Designing a minibinder against ribosomal protein uL29

The target is uL29, a protein of the large ribosomal subunit, here from Flammeovirgaceae. The sequence used may represent just one domain.

Target sequence: MKNSEIRALSVEELKERIATSTKSLEDLRFANAISPIENPMQIRDARKFVAQLKTELHTRTIAQVQEAVSKGELTRENAAEYLQQAKLPSSAKLSLLKKLISQAGK

The starting design is a helical minibinder of 73 residues: SRERLRRAGRRAAATLRQAFANPRESPRRVLRLVDRLEGYMRRMQRAGMSDEADGLLERAIPAFIRWYRARSQ

This is the structural model for those sequences.
């Protein structure tokens, strides 16, 4: 699947494709552990595809947070509530959490 | 093993929640505990345990909010 096709997917489609592709990868790993597959590129290609999908989702999540800041939807006063209510991947929640903790240290 | 990794992640999350329960807990220590939890979460994700890793973080957020608000006054 080309990068342009990945970029055409919605956030919901990205999440779904990551879940199904991660499951397929785990199934391939399990099958290979029992009886080595003849085409080892199959596991490598599956890993690359999952990584590509995750990278795209991460990029969009960063853009979503940046837009929320620019629109005033994310402020110092509501940041904790935003963290709890926003539909963000764990990596983005961790990043925001660390930023808020650092600000509390000032 | 997956079970040892699960236990380590749960311990890291519990330690973090306990630190958040003390409003006087220093931000530097809390950041160190978050980094530790993140490390276990990344290992869990590579082992196919992403839902469990997400759960560890999600269960810690309410304690974080209480800690954060108590310090912000």
């Amino acid at each position: 699947m080309k990068n342009s096709e990945i970029r055409a997917l919605s956030v919901e489609e990205l999440k779904e494709r990551i879940a199904t592709s991660t499951k397929s990868l785990e199934d391939l790993r399990f099958a290979n552990a029992i009886s080595p597959i003849e085409n080892p590129m199959q596991i490598r290609d599956a890993r690359k595809f999952v990584a590509q999908l995750k990278t795209e989702l991460h990029t969009r999540t960063i853009a979503q947070v940046q837009e929320a800041v620019s629109k005033g939807e994310l402020t110092r006063e509501n940041a904790a509530e935003y963290l709890q209510q926003a539909k963000l991947p764990s990596s983005a929640k961790l990043s925001l959490l660390k930023k808020l903790i650092s600000q509390a240290g000032k | 093993s997956r079970e040892r990794l699960r236990r380590a992640g749960r311990r890291a999350a519990a330690t973090l929640r306990q630190a958040f329960a003390n409003p006087r807990e220093s931000p530097r220590r809390v950041l160190r505990l978050v980094d530790r939890l993140e490390g276990y979460m990344r290992r869990m994700q590579r082992a196919g345990m992403s839902d469990e890793a997400d759960g560890l973080l999600e269960r810690a957020i309410p304690a974080f909010i209480r800690w954060y608000r108590a310090r912000s006054q």

The site is almost entirely helical. Most of it lies between target residues E77 and G105, where hydrophobic L83, L94, L97, L100 and I101 sit among polar and charged groups, including E81, Q84, S90, K93 and K98. Target T22, K23 and E26 form a smaller patch. The starting binder faces the site with its second and third helices.

Every gain, loss and neutral result below is a computational estimate, as is every structure, and nothing has been measured. Each step applies a few swaps to the parent, meaning the best design so far. Swaps always refer to the binder.

Step 1, R2A + I65L + R69Q, is predicted to be tolerated, with no advance on the parent. Position 2, in helix 1, has no steady target contact either way. In helix 3, L65 covers target A80 and Q84 as isoleucine does, while position 69 trades a faint touch on target E81 for one on E77. The starting design remains the parent.

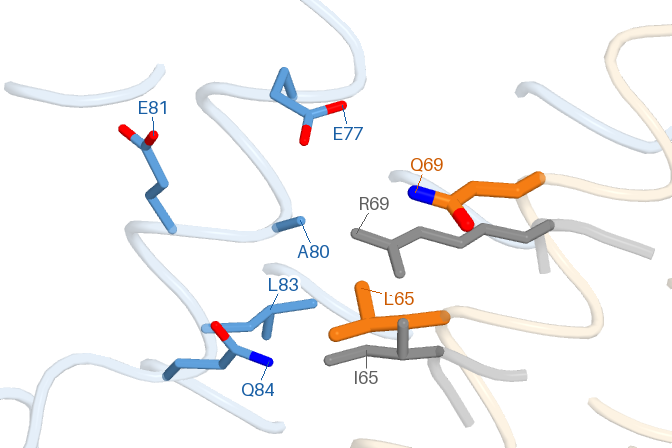
I65L and R69Q near target E77, A80, E81, L83 and Q84, with old side chains in gray, new ones in orange and target residues in blue. In every panel, a dashed line is a polar contact in that particular model; the text goes by what most predictions agree on, which may be fewer bonds.

Step 2 makes D35N + I65V, and the pair is predicted to be advantageous. In helix 2, the salt bridge from D35 to target K98 becomes a hydrogen bond from N35, while binder E38 still pairs with that lysine. The smaller V65 keeps the packing against target A80 and Q84. These modest changes don't reveal which swap helps, and both go into the new parent.

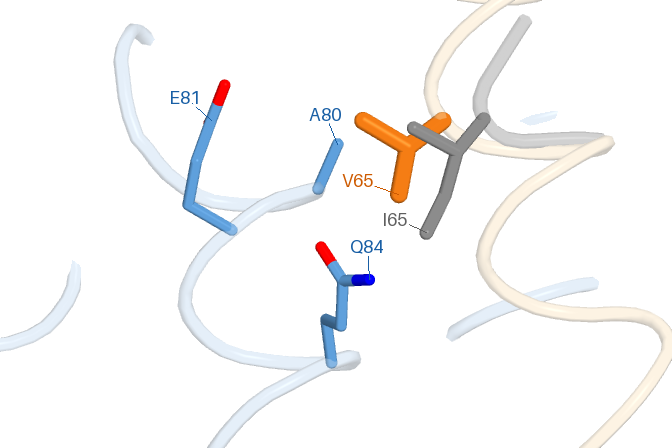
I65V beside target A80, E81 and Q84.

For step 3, M41T + F64M, the prediction is severely damaging. M41 in helix 2 rests on target L94, which the short threonine no longer reaches. F64 in helix 3 spans target A80, L83, L97, L100 and I101, whereas methionine lies against L94, L97 and I101. Binder D54 also loses its hydrogen bond to target S90. The hydrophobic packing seems to rearrange, and either swap could be responsible.

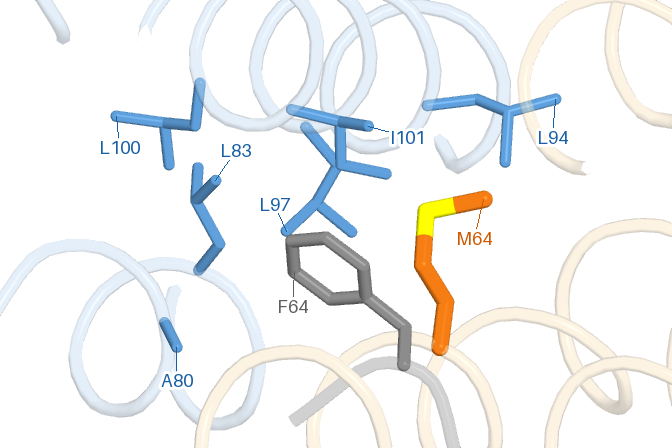
F64M among target A80, L83, L94, L97, L100 and I101.

E38S + R69F, in step 4, is predicted to be damaging. S38 still touches target L94 but cannot form the salt bridge to K98. In this parent R69 pairs with target E81, and phenylalanine gives that up to lie against T75, R76 and A79. The new nonpolar contact apparently fails to make up for the lost charge pairs.

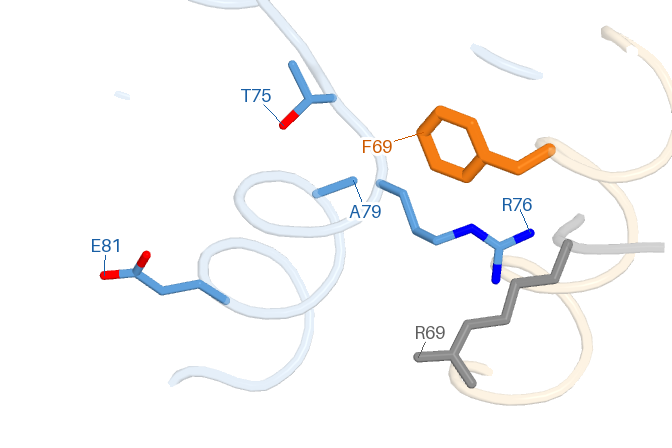
R69F with target T75, R76, A79 and E81.

Step 5 tries V30S + F64A, which is predicted to be tolerated. S30 in helix 2 keeps valine's contact with target I101, but A64 only grazes L97 where the ring covered a broad patch. New contacts may compensate: binder V34 reaches target I101, I61 meets K93, and Y68 hydrogen bonds to Q103. With no net gain, the parent stays.

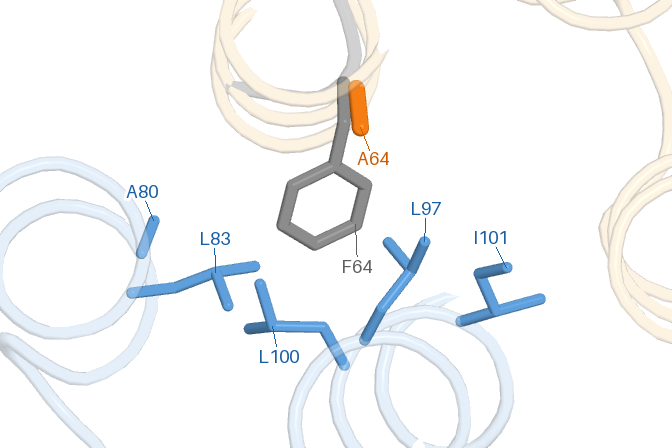
F64A facing target A80, L83, L97, L100 and I101.

Step 6 brings R46D + D54E + L57E and is predicted to be damaging. Position 46, in helix 2, only brushes the target before and after. In helix 3, lengthening D54 to glutamate loses the hydrogen bond to target S90. E57 bonds to that serine instead and lies along K93 and L94, but it puts a charge where leucine offered a nonpolar surface, which may be costly.

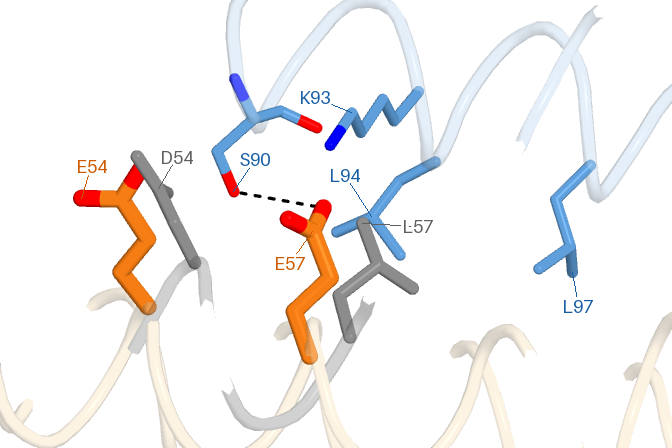
L57E and D54E near target S90, K93, L94 and L97.

In step 7, L31E + R46Q is predicted to be tolerated, leaving the parent in place. L31 in helix 2 lies along target K98, while glutamate just skims I101. Q46 gives up arginine's faint contact with target E26, and binder M41 slips off L94. None of these contacts looks essential in this background.

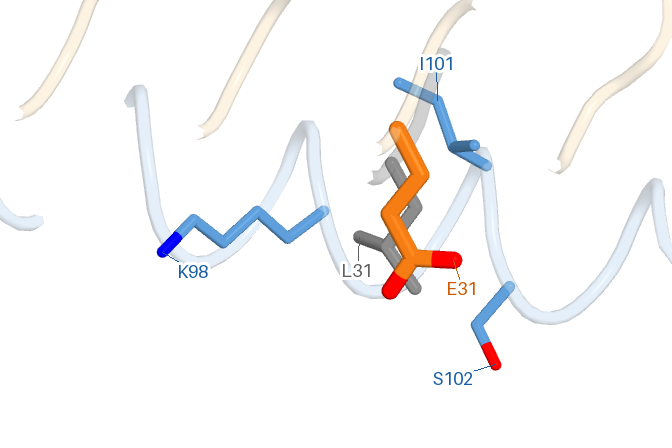
L31E beside target K98, I101 and S102.

P27K + F64L is step 8, and it too is predicted to be tolerated. P27 in helix 2 sits against target A104 and G105. Lysine packs against I101 and A104 and hydrogen bonds to the backbone of S102 and A104. L64 holds target L97 and I101 but leaves A80, L83 and L100. The added bonds, including one from binder R71 to the backbone of target G105, may offset the smaller side chain. Neither swap is kept.

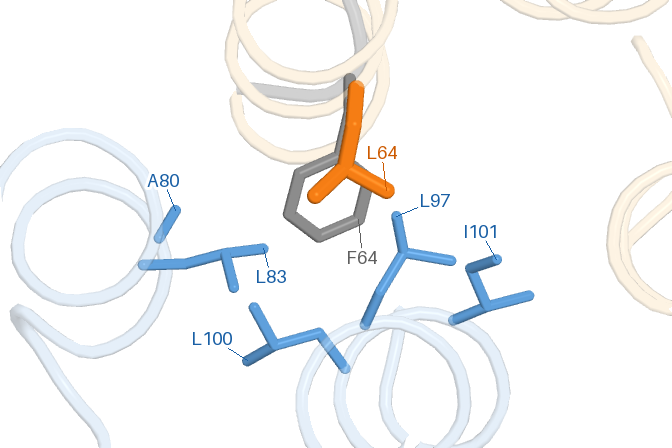
F64L among target A80, L83, L97, L100 and I101.

Step 9, P27S + L57K, comes out as damaging in the prediction. S27 replaces proline's packing with hydrogen bonds to the backbone of target I101 and G105. K57 bonds to target S90 and runs along K93 and L94, placing one positive charge near another. As in step 6, a charged residue at 57 gains a hydrogen bond while the design loses ground, suggesting that leucine's nonpolar fit matters more.

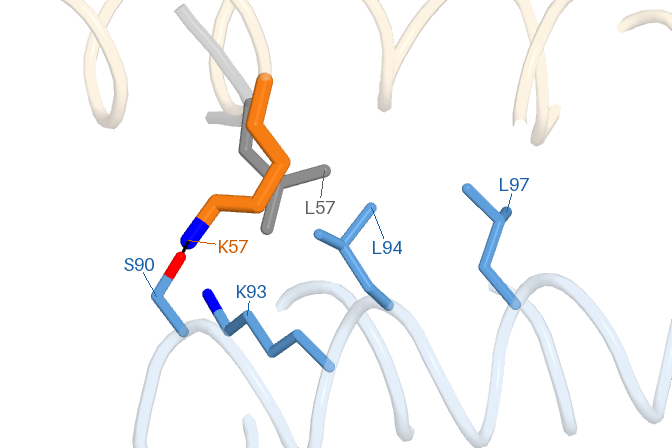
L57K near target S90, K93, L94 and L97.

Step 10 combines F20W + Y68M + S72R and is predicted to be advantageous. In helix 1, F20 hardly reaches target I101, but the larger tryptophan settles against L97. In helix 3, M68 keeps target A80 while giving up tyrosine's contacts with L100 and A104. S72 has no steady partner, whereas R72 forms a salt bridge with target E81 and a hydrogen bond to the backbone of E77. Binder R46 also comes to rest on target E26. The tryptophan and arginine are plausible contributors, though neither is tested alone. All three swaps enter the parent.

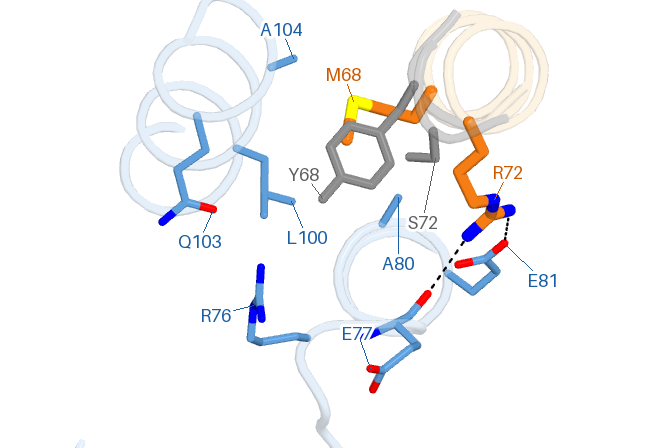
Y68M and S72R with target R76, E77, A80, E81, L100, Q103 and A104.

With P27A + L57I, step 11 is predicted to be severely damaging. A27 makes only glancing contact with target I101 and G105, losing proline's fit against A104 and G105. I57 touches target S90 and L94 just as leucine does. The contacts hardly explain so large a drop, although losing proline's rigidity or adding isoleucine's branch near the backbone could alter the helices.

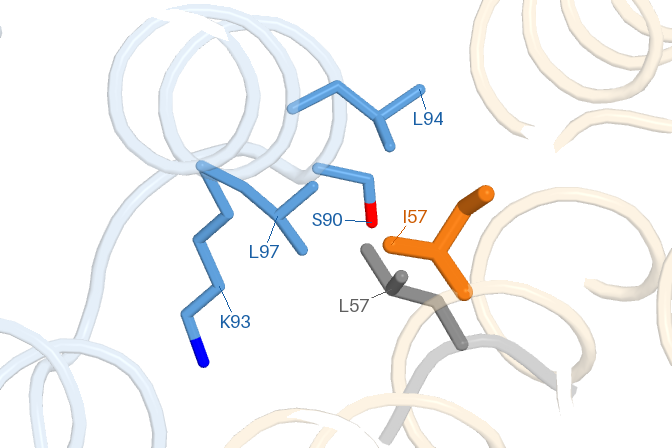
L57I beside target S90, K93, L94 and L97.

The prediction for step 12, L57E + F64Y, is also severely damaging. The variant has no reliable bound arrangement, so its contacts cannot be read. In the parent, L57 covers target S90 and L94, and F64 covers A80, L97, L100 and I101. Adding a charge and a hydroxyl at these largely nonpolar spots may be too costly.

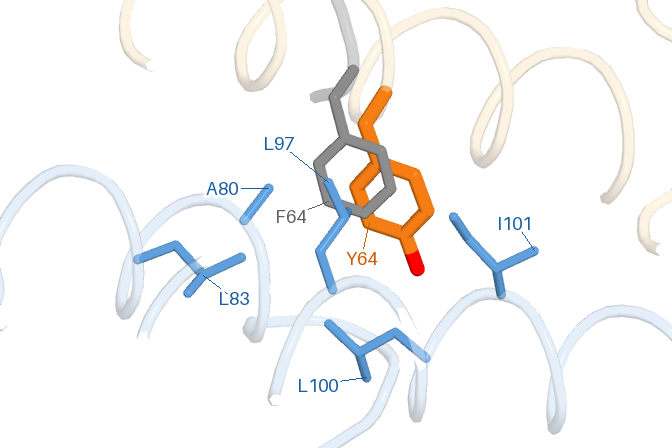
F64Y with target A80, L97, L100, I101 and L83.

Step 13, L31V + E38A + L57G, is predicted to be heavily damaging. Again the binder cannot be placed with confidence. The swaps shorten side chains that meet target S90, L94 and K98 in the parent, and they remove the charge that pairs with K98. Glycine may also weaken helix 3.

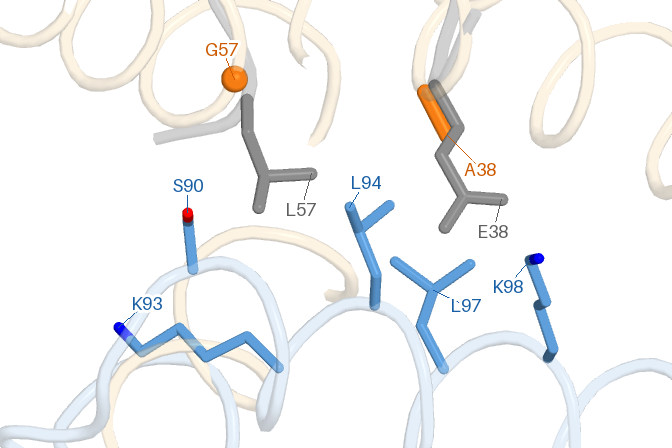
L57G and E38A near target S90, K93, L94, L97 and K98, with the variant overlaid on the parent's pose.

R7E + Q45K, step 14, is predicted to be advantageous. Q45 in helix 2 only brushes target T22, K23 and S90, while the longer lysine makes a hydrogen bond to S90. Position 7 in helix 1 has no steady target contact with either residue. The new bond is the visible explanation, but E7 could help indirectly through the binder's charge or fold. Both swaps are carried forward.

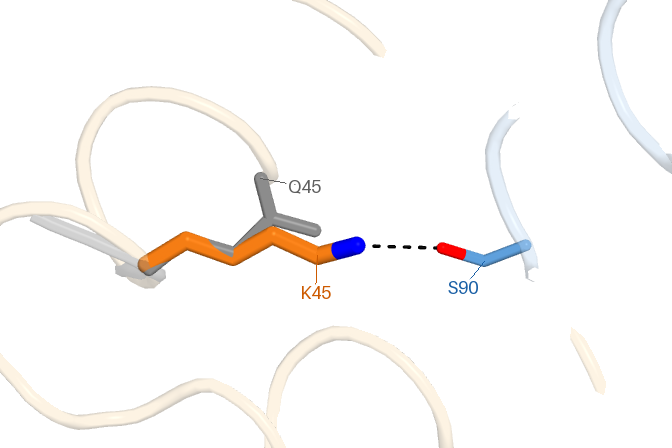
Q45K beside target S90.

Step 15 makes L57I + E58R, predicted to be damaging. I57 keeps target L94 but loses S90. Next to it in helix 3, E58 lies against target K93 and forms a salt bridge, whereas arginine finds no steady partner. Reversing the charge next to a lysine probably contributes, though L57I also appears in the setback of step 11.

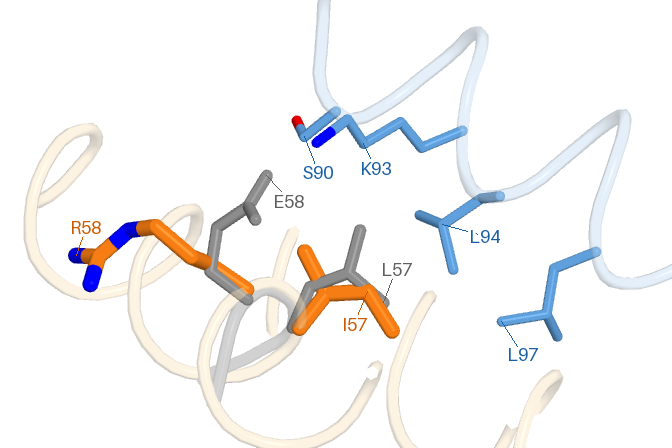
L57I and E58R near target S90, K93, L94 and L97.

In step 16, V34W + E38Q is predicted to be severely damaging. No dependable complex emerges. The parent's V34, in helix 2, fits against target L97 and K98, where tryptophan may be too bulky. Glutamine keeps the length of E38 but lacks the charge for its salt bridge to target K98.

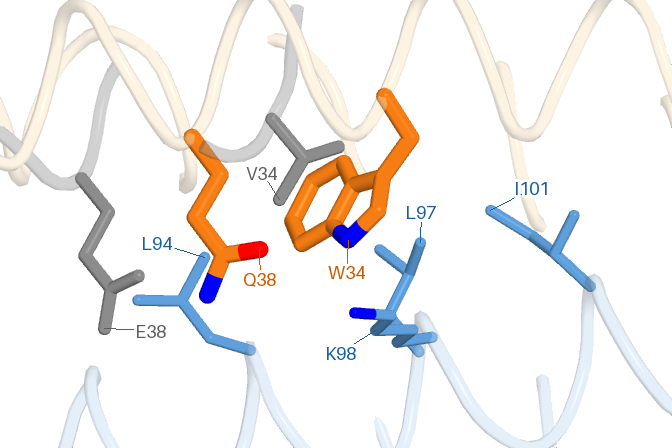
V34W and E38Q with target L94, L97, K98 and I101.

Step 17 tries K45R + R46I, and the predicted effect is very damaging. R45 only grazes target S90, losing lysine's hydrogen bond despite having the same charge. I46 makes faint contact with target T22 and E26, where arginine lay against the acidic E26. Both positions loosen, though R46Q was tolerated in an earlier parent, before that contact had firmed up.

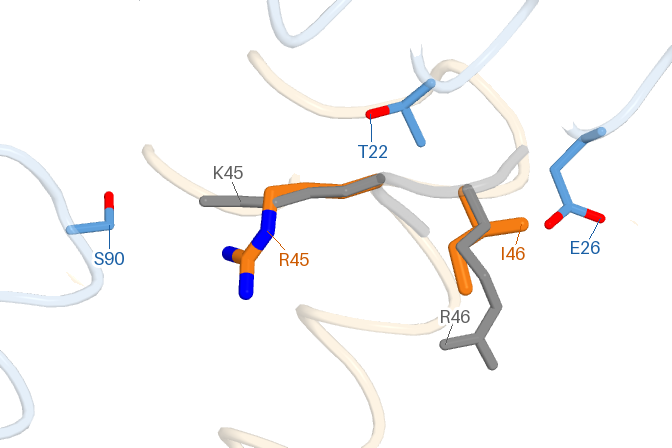
R46I and K45R near target T22, E26 and S90.

V34F + A47G, in step 18, is predicted to be strongly damaging. Phenylalanine adds target L94 and I101 to valine's contacts with L97 and K98, but binder L31 leaves target K98 for I101, and R46 leaves E26. Position 47 in helix 2 scarcely touches the target either way. The ring may push its neighbors out of position, or glycine may destabilize the helix. Touching more residues does not ensure a better design.

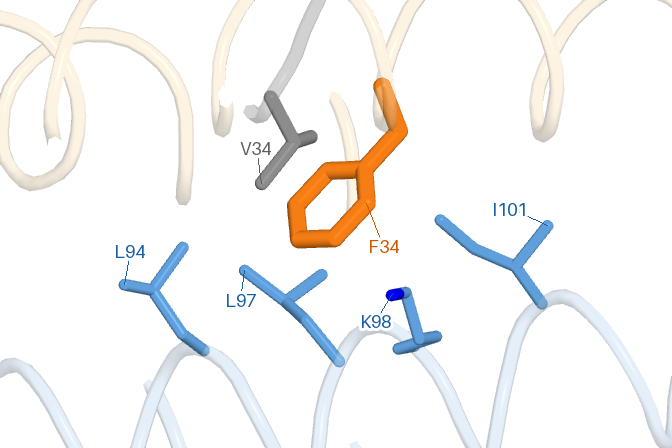
V34F among target L94, L97, K98 and I101.

Step 19, R2L + F64L, is predicted to be damaging. Position 2 still has no steady target contact. L64 retains only target L97, giving up A80, L100 and I101, and new contacts from binder P62, W67 and R71 apparently don't compensate. The same swap was tolerated alongside P27K in step 8, so its cost may depend on the surrounding sequence.

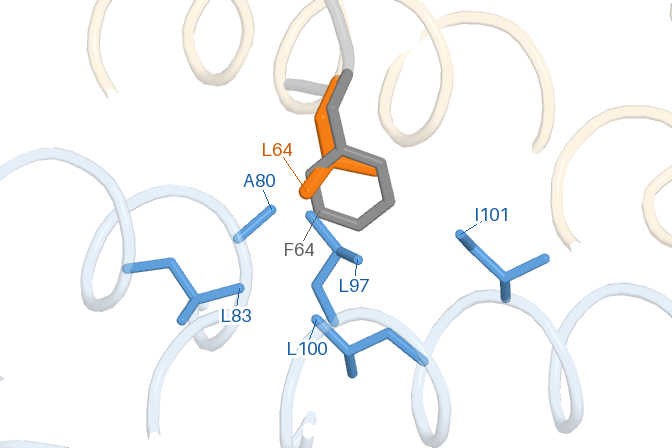
F64L facing target A80, L83, L97, L100 and I101.

The best design overall comes from step 14 and carries R7E + F20W + D35N + Q45K + I65V + Y68M + S72R. It is predicted to be far better than the start, with a confidently modelled interface.

Final sequence: SRERLREAGRRAAATLRQAWANPRESPRRVLRLVNRLEGYMRRMKRAGMSDEADGLLERAIPAFVRWMRARRQ

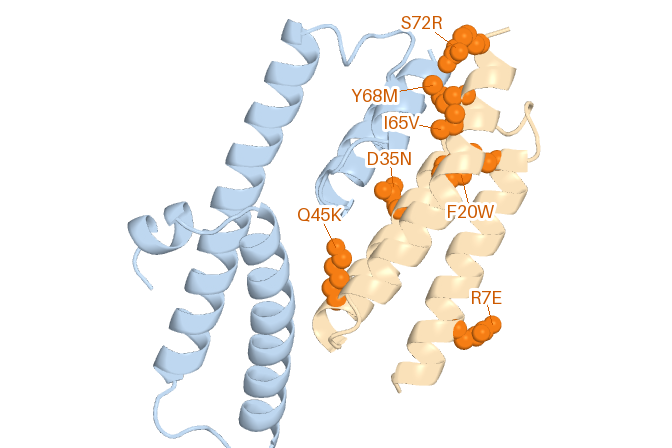
The whole final complex, with the target in pale blue, the binder in pale orange and side chains that differ from the start as orange spheres.

For this target, the predictions favor a nonpolar center with closely fitting side chains. That means a compact valine at binder position 34 against target L97 and K98, leucine at 57 against S90 and L94, and tryptophan at 20 reaching L97. Phenylalanine at 64 covers target L97, L100 and I101, although smaller residues there can be tolerated with suitable accompanying swaps. Binder P27, M41, V65 and M68 extend the packing, while V30 and L31 seem more replaceable.

Around that center, the predictions favor matched polar partners: binder E38 and N35 for target K98, E58 for K93, K45 and D54 for S90, R69 and R72 for E81, and R46 beside E26. They disfavor aromatic residues at 34, uncharged replacements at 38, a positive charge at 58 and every tested substitute for L57. Designs with alanine or serine at 27, arginine at 45, or glycine at 47 also fare poorly. Because the swaps all come in groups, the firmest lessons are the recurring ones, at binder positions 34, 38 and 57.